Side-chain choices for a nanobody against a Bacillales DUF1801 protein

The nanobody covers a patch of helices and an adjoining loop on its target, a DUF1801 domain-containing protein from Bacillales. The helices mix charged and polar side chains with a few hydrophobic ones, while the loop is acidic.

Target sequence: MNQQVTDYIQNITNESQVEVCKRIRQLIHENIPNVEEQVKYKQAFYSILGKQVCVYFPAKDWINVTLFQAANLEAPAGFFEKSDHADRKTIKIRNGKEFDFDVLAGLFKKLGEAQ

Starting nanobody: EVQLVESGGGVVQPGGSLRLSCAASGFSLSFYGMHWVRQAPGKGPEWVSSISSLGRITLYADSVKGRFTISRDNSKNTLYLQMNSLRPEDTALYYCARTSSFDPARARNLSLFRYSSQGTLVTVSS

The predicted pose of the binder on its target:
Amino acid sequence: MNQQVTDYIQNITNESQVEVCKRIRQLIHENIPNVEEQVKYKQAFYSILGKQVCVYFPAKDWINVTLFQAANLEAPAGFFEKSDHADRKTIKIRNGKEFDFDVLAGLFKKLGEAQ
Amino acid sequence: EVQLVESGGGVVQPGGSLRLSCAASGFSLSFYGMHWVRQAPGKGPEWVSSISSLGRITLYADSVKGRFTISRDNSKNTLYLQMNSLRPEDTALYYCARTSSFDPARARNLSLFRYSSQGTLVTVSS
């Protein structure tokens, strides 16, 4: 576990967002083997052998999660934000709103299998 | 600190019903898949039922399918097991458990369960 990422998460001022980011981090390490984590571009940044896999960051009212190499990922309607980019998918985990972490875990597992 | 506390067990005649509760504290139940496990006297643990973090997927052991219903109320941070048409072979210590991630294909794998507790005893006898 990278201390830069630990400090990045702990410096988030909204406590509910800290807990969400801790959950995302846990799910990434559980489902994507050999992932490298760092802070890059003011985001929690995840890669395998130099290839970007996932980033997340706290926005004001949501946690923004972007999955790369994501063209073949599928999710329930409305789970991904609308995008013109076929190979990246964006998810917004909105403060105070219900969110399905089981779907997110499955997406991470699929990404890990594709590596 | 993560805690799971079961209640609702007791002595009931065959054909009776019980509702078990599992109160969670120290974490949001809505983040995790949850499970019921039972252990009959002198036997190893047996998976009973699982429910996904938002309750959209439920799974049951063949031995309880049609008789037991797992549910959750995330606003109360509580998991439930409604047990109907109880049989003597349902006699066991029942406890709830959490997994790190929910996967329907691996929901029966007891080695993946985390944070279980003392359980609540269910006795079904004449």

All structures and binding effects here are model predictions, and experiments might show something different. Numbering runs sequentially along each chain and follows no antibody scheme.

At the start, the binder's F31 and Y32 in CDR1 lie against target R23. In CDR2, S53, L54 and R56 meet the target's acidic E98, D100 and D102, while CDR3 reaches target R23, E30, D102 and K109. Each step makes one or two replacements in the reference, meaning the best design so far, and is compared with it.

Step 1. With Y32→Q in CDR1, computed binding goes down. The tyrosine rests against target R23, and the glutamine variant has no reliably predicted placement. An aromatic ring offers arginine a broad, flat surface, which a flexible amide probably cannot match.

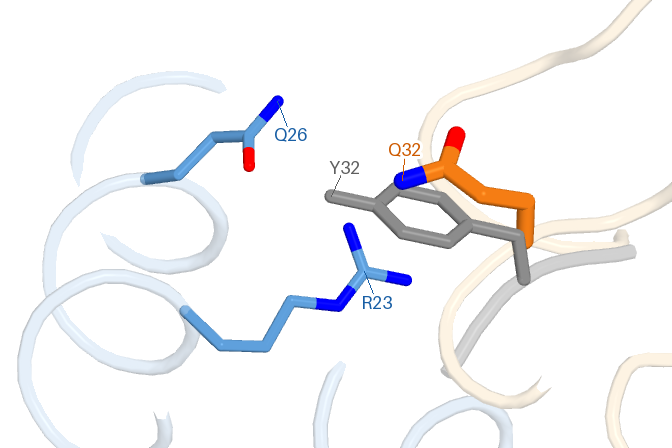
Y32→Q beside target R23 and Q26, with the old side chain in gray, the new one in orange and target residues in blue. Throughout, dashed lines are the polar contacts of just the one model drawn; the text counts only contacts that most of the models share.

Step 2. L54→A in CDR2 lowers computed binding. Leucine lies against target E98 and D100, and with alanine the pose becomes uncertain. Even acidic residues have nonpolar carbons to cover, and a lone methyl group is likely too short to reach them.

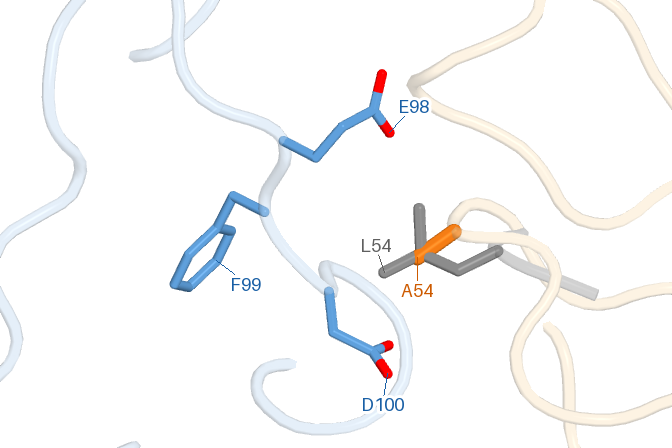
L54→A with target E98, F99 and D100.

Step 3. Y32→A/S52→R sends computed binding far down. The binder gives up its ring against target R23, and a long arginine replaces a serine that only grazes target D102. No dependable pose emerges. Lost packing and crowding are both plausible, but their shares cannot be separated.

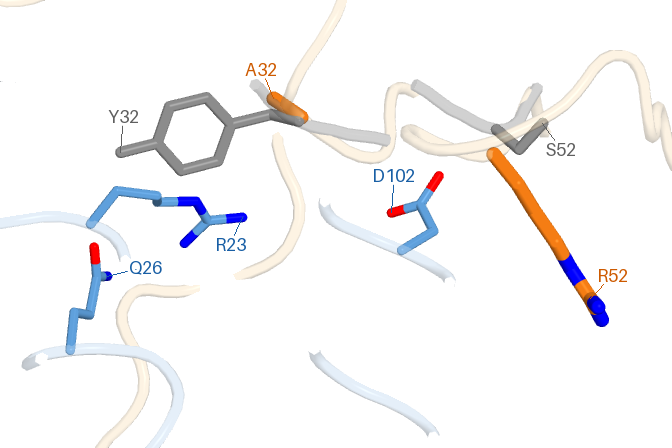
Y32→A/S52→R overlaid on the earlier design's pose, with target R23, Q26 and D102.

Step 4. After S100→P in CDR3, computed binding drops steeply. The serine hydrogen-bonds to target E30 and makes a backbone hydrogen bond with target R23, whereas the variant cannot be placed with confidence. Proline has no hydroxyl or backbone NH and restricts the chain's shape, so it may upset both contacts.

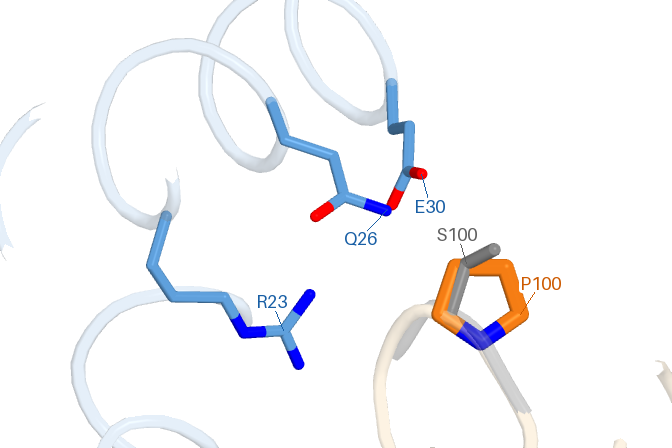
S100→P superimposed on the earlier design's pose, with target R23, Q26 and E30.

Step 5. F31→K in CDR1 takes computed binding a long way down. Phenylalanine sits against target R23 and F101 and has a backbone hydrogen bond with that arginine. The variant's pose is unresolved, but trading a ring for a positive charge next to an arginine is a likely cause. The starting design remains the reference.

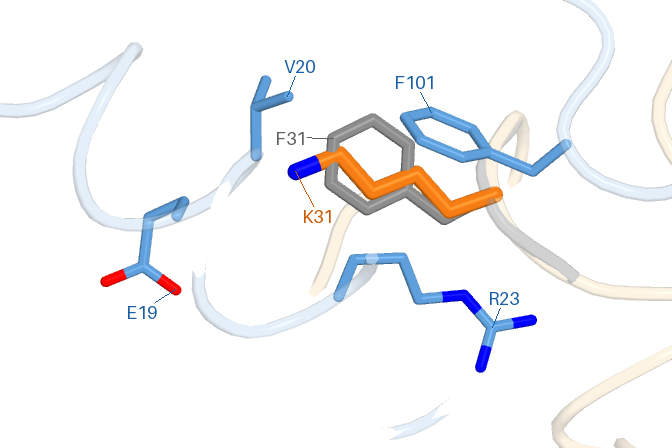
F31→K laid onto the earlier design's pose, with target E19, V20, R23 and F101.

Step 6. With R56→K/S101→T, computed binding goes up sharply, and both replacements enter the reference. In CDR2, lysine keeps the salt bridge that arginine makes with target D100. In CDR3, serine only brushes target R23, L27, E30, N31 and A105, while threonine hydrogen-bonds to E30 and N31. Its branched side chain may hold the hydroxyl in a more useful orientation, although this step alone cannot divide the credit.

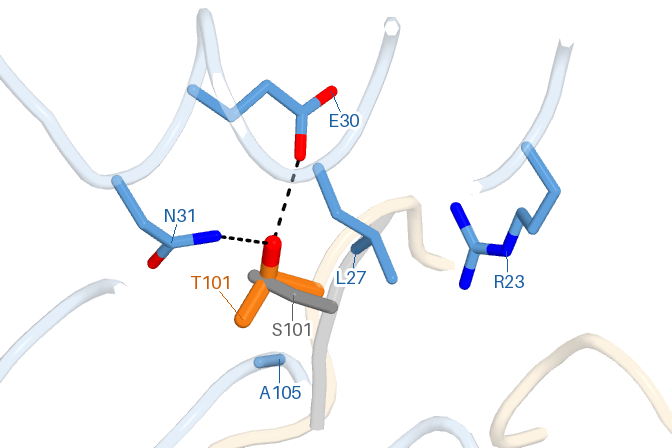
S101→T with target R23, L27, E30, N31 and A105.

Step 7. S100→N/T101→Q brings computed binding down. Binder position 100 keeps its backbone bond with target R23 but loses hydrogen bonds to Q26 and E30. Position 101 holds on to target N31 and lets go of E30, and the salt bridge from binder D103 to target K109 also disappears. The two longer amides seem to fit this helical surface less well than the compact hydroxyl pair.

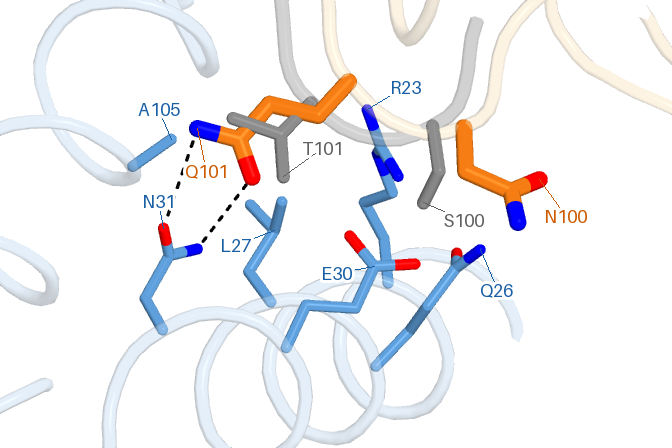
S100→N/T101→Q with target R23, Q26, L27, E30, N31 and A105.

Step 8. S100→I raises computed binding and is carried forward. Isoleucine preserves the backbone bond with target R23 and lies against Q26 and E30, where serine makes hydrogen bonds. Elsewhere, binder T101 loses its bond to target E30, while binder S28 gains backbone and side-chain hydrogen bonds with target E19. Covering the carbon stems of polar residues may be worth more here than bonding to their tips, and the new CDR1 contact may contribute too.

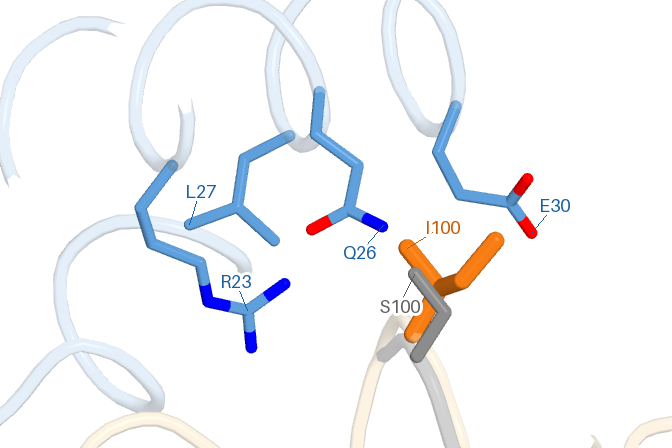
S100→I with target R23, Q26, L27 and E30.

Step 9. For S53→F/I100→L, computed binding falls heavily, and no trustworthy pose is found. Phenylalanine removes the small hydroxyl that binder S53 offers target D102, and leucine shifts the branch point of the side chain lying on target Q26 and E30. Either could hurt, so this is no verdict on leucine alone.

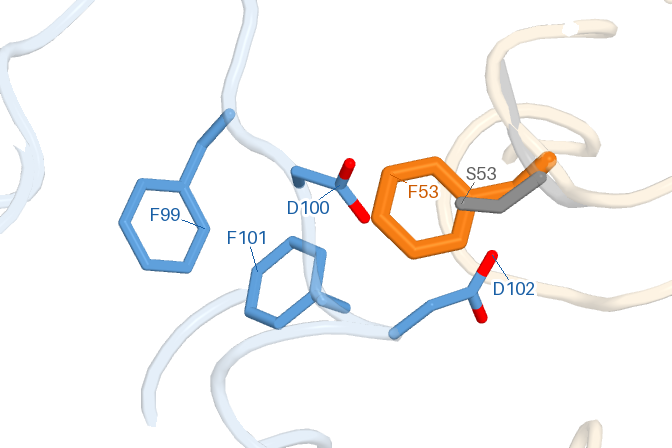
S53→F overlaid on the earlier design's pose, with target F99, D100, F101 and D102.

Step 10. Y32→T/F102→L produces a large drop in computed binding. In the reference, binder Y32 both leans on target R23 and hydrogen-bonds to Q26, while binder F102 makes only glancing contact with target D102. The variant's placement is uncertain. Step 1 makes the missing tyrosine a suspect, though the phenylalanine could also help shape CDR3.

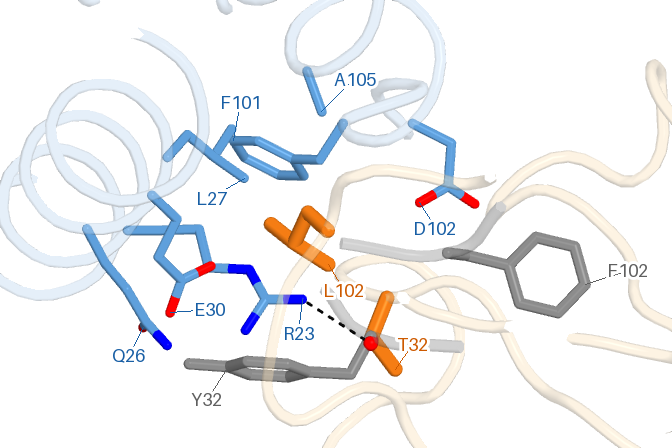
Y32→T/F102→L with target R23, Q26, L27, E30, F101, D102 and A105.

Step 11. With Y32→R/S53→P, computed binding goes far down. There is no reliable pose to inspect, so the explanation rests on chemistry. Arginine would put a positive charge where the ring meets target R23, and proline removes the groups that let serine donate hydrogen bonds to target D102.

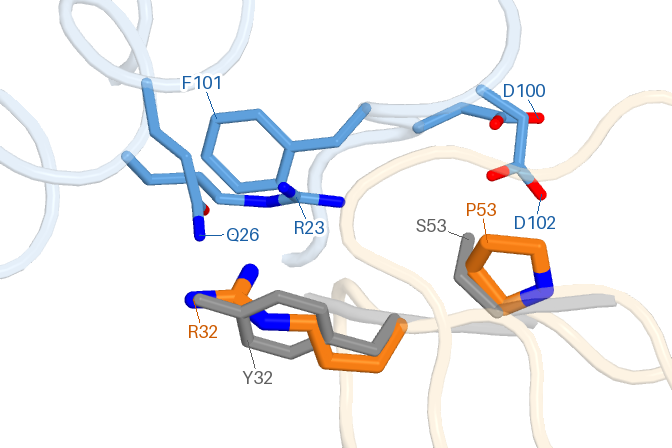
Y32→R/S53→P superimposed on the earlier design's pose, with target R23, Q26, D100, F101 and D102.

Step 12. T101→S restores the starting residue, and computed binding goes down. Both side chains hydrogen-bond to target N31, so threonine's methyl group probably adds packing or steadies the loop. Binder R106 also ends up near the like-charged target K109. Because binder K56 stays in place, this comparison supports threonine in its own right, while leaving lysine's contribution in step 6 open.

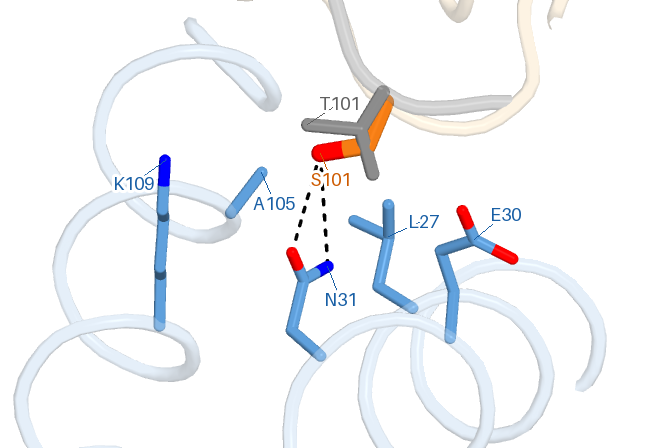
T101→S with target L27, E30, N31, A105 and K109.

Step 13. S53→K cuts computed binding sharply. Serine engages target D102 through both backbone and side-chain hydrogen bonds, and the lysine variant finds no convincing pose. Although a positive charge looks attractive beside an aspartate, this spot appears to need a small residue that can bond at close range.

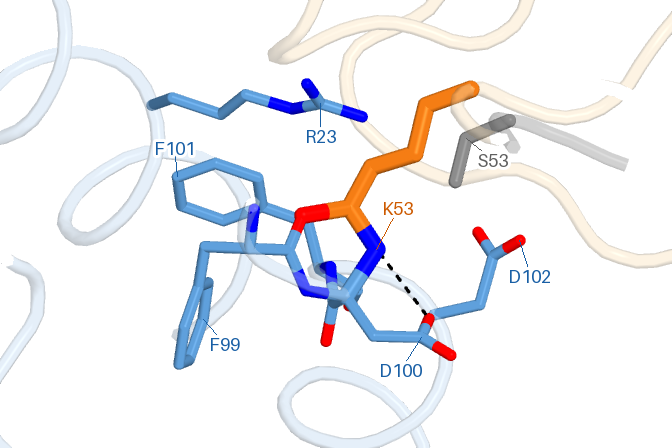
S53→K with target R23, F99, D100, F101 and D102.

Step 14. S28→I in CDR1 leaves computed binding about level. Serine's hydrogen bonds with target E19 give way to nonpolar contact with the same residue. The two ways of meeting this glutamate seem roughly equivalent, and the reference keeps serine.

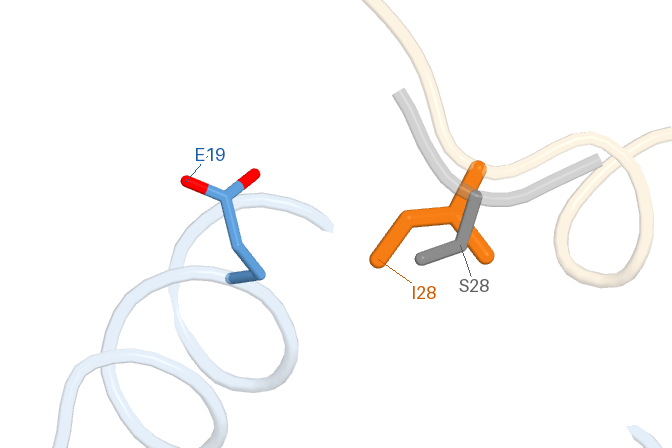
S28→I with target E19.

Step 15. Under S53→H/T101→N, computed binding goes down by a wide margin. The original residues hydrogen-bond to target D102 and N31, respectively, and the variant cannot be positioned reliably. Both new side chains are capable of hydrogen bonding, so size or geometry is the likelier problem, at either site or both.

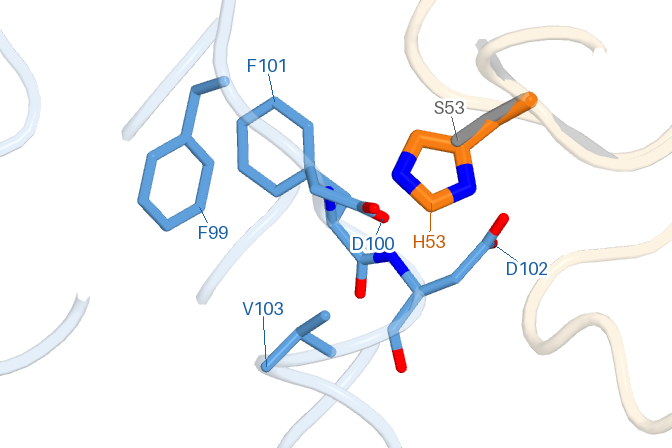
S53→H laid onto the earlier design's pose, with target F99, D100, F101, D102 and V103.

Step 16. S52→N in CDR2 drives computed binding far down. Asparagine actually gains a hydrogen bond to target D102, which serine hardly reaches, and binder Y32 adds contact with target Q26. However, binder K56 loses its salt bridge to target D100, and binder R106 approaches target K109. The larger residue may shift the loop, making one bond at the expense of a better overall arrangement.

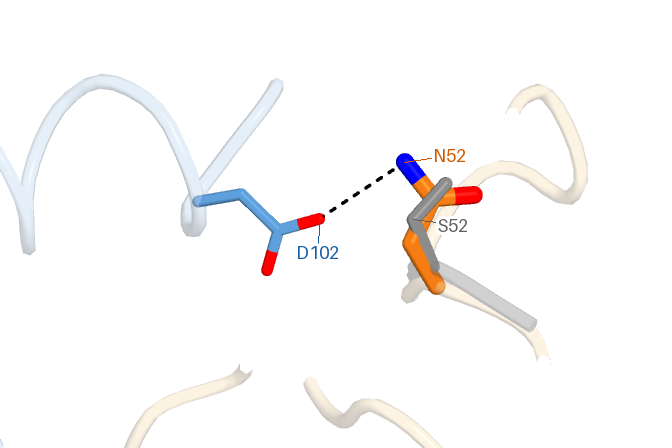
S52→N with target D102.

Step 17. With R114→D near the end of CDR3, computed binding goes up, and this variant becomes the reference. Arginine has no consistent target contact, and aspartate only skims target Q26, so direct contacts do not explain the gain. Longer-range electrostatics or loop shape might. Binder R106 again sits near target K109, so that pairing does not rule out an improvement.

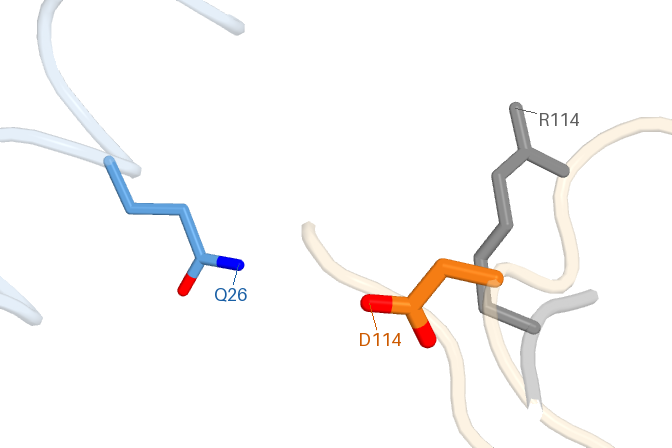
R114→D with target Q26.

Step 18. L54→V moves computed binding down. Valine still lies against target E98 and D100, and binder F102 settles against target D102, but binder S28 loses its hydrogen bonds with target E19. Together with step 2, this suggests that leucine's reach matters, perhaps by setting how the whole nanobody sits.

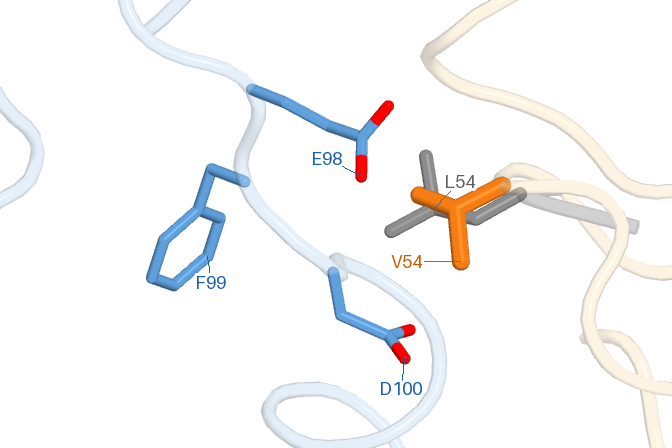
L54→V with target E98, F99 and D100.

The best design overall is the reference from step 17. It carries R56→K/S100→I/S101→T/R114→D, with a confidently predicted interface and computed binding far above that of the start.

Final nanobody: EVQLVESGGGVVQPGGSLRLSCAASGFSLSFYGMHWVRQAPGKGPEWVSSISSLGKITLYADSVKGRFTISRDNSKNTLYLQMNSLRPEDTALYYCARTITFDPARARNLSLFDYSSQGTLVTVSS

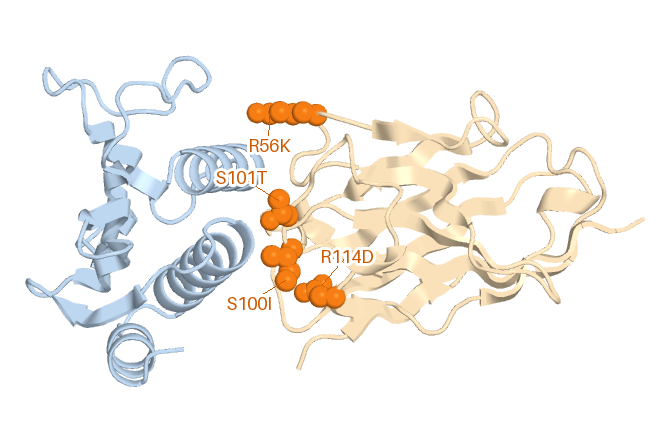
The whole final complex, with the target in pale blue, the binder in pale orange and the side chains that differ from the start as orange spheres.

So what does this target want from a binder? Around target R23, the predictions favor aromatic side chains. In the final design, binder F31 covers target E19, V20, R23 and F101, while binder Y32 rests on R23 and bonds to Q26. Binder position 28 is more forgiving, accepting serine or isoleucine against target E19.

Along the target's acidic stretch, the predictions favor small serines at binder positions 52 and 53, with the latter hydrogen-bonding to target D102. Leucine at 54 does better than the shorter alanine or valine, and a positive residue at 56 pairs with target D100. In CDR3, the preferred combination is isoleucine at 100 against target Q26 and E30, threonine at 101 against target N31, and aspartate over arginine at 114. Binder D103 supplies a salt bridge to target K109, though no replacement tests its worth.

For predicted binding, the things to avoid are removing the CDR1 rings, enlarging binder positions 52 or 53, shortening 54, and putting proline at 100. A complementary charge or an extra hydrogen bond appears to be a poor trade when it disturbs the surrounding fit.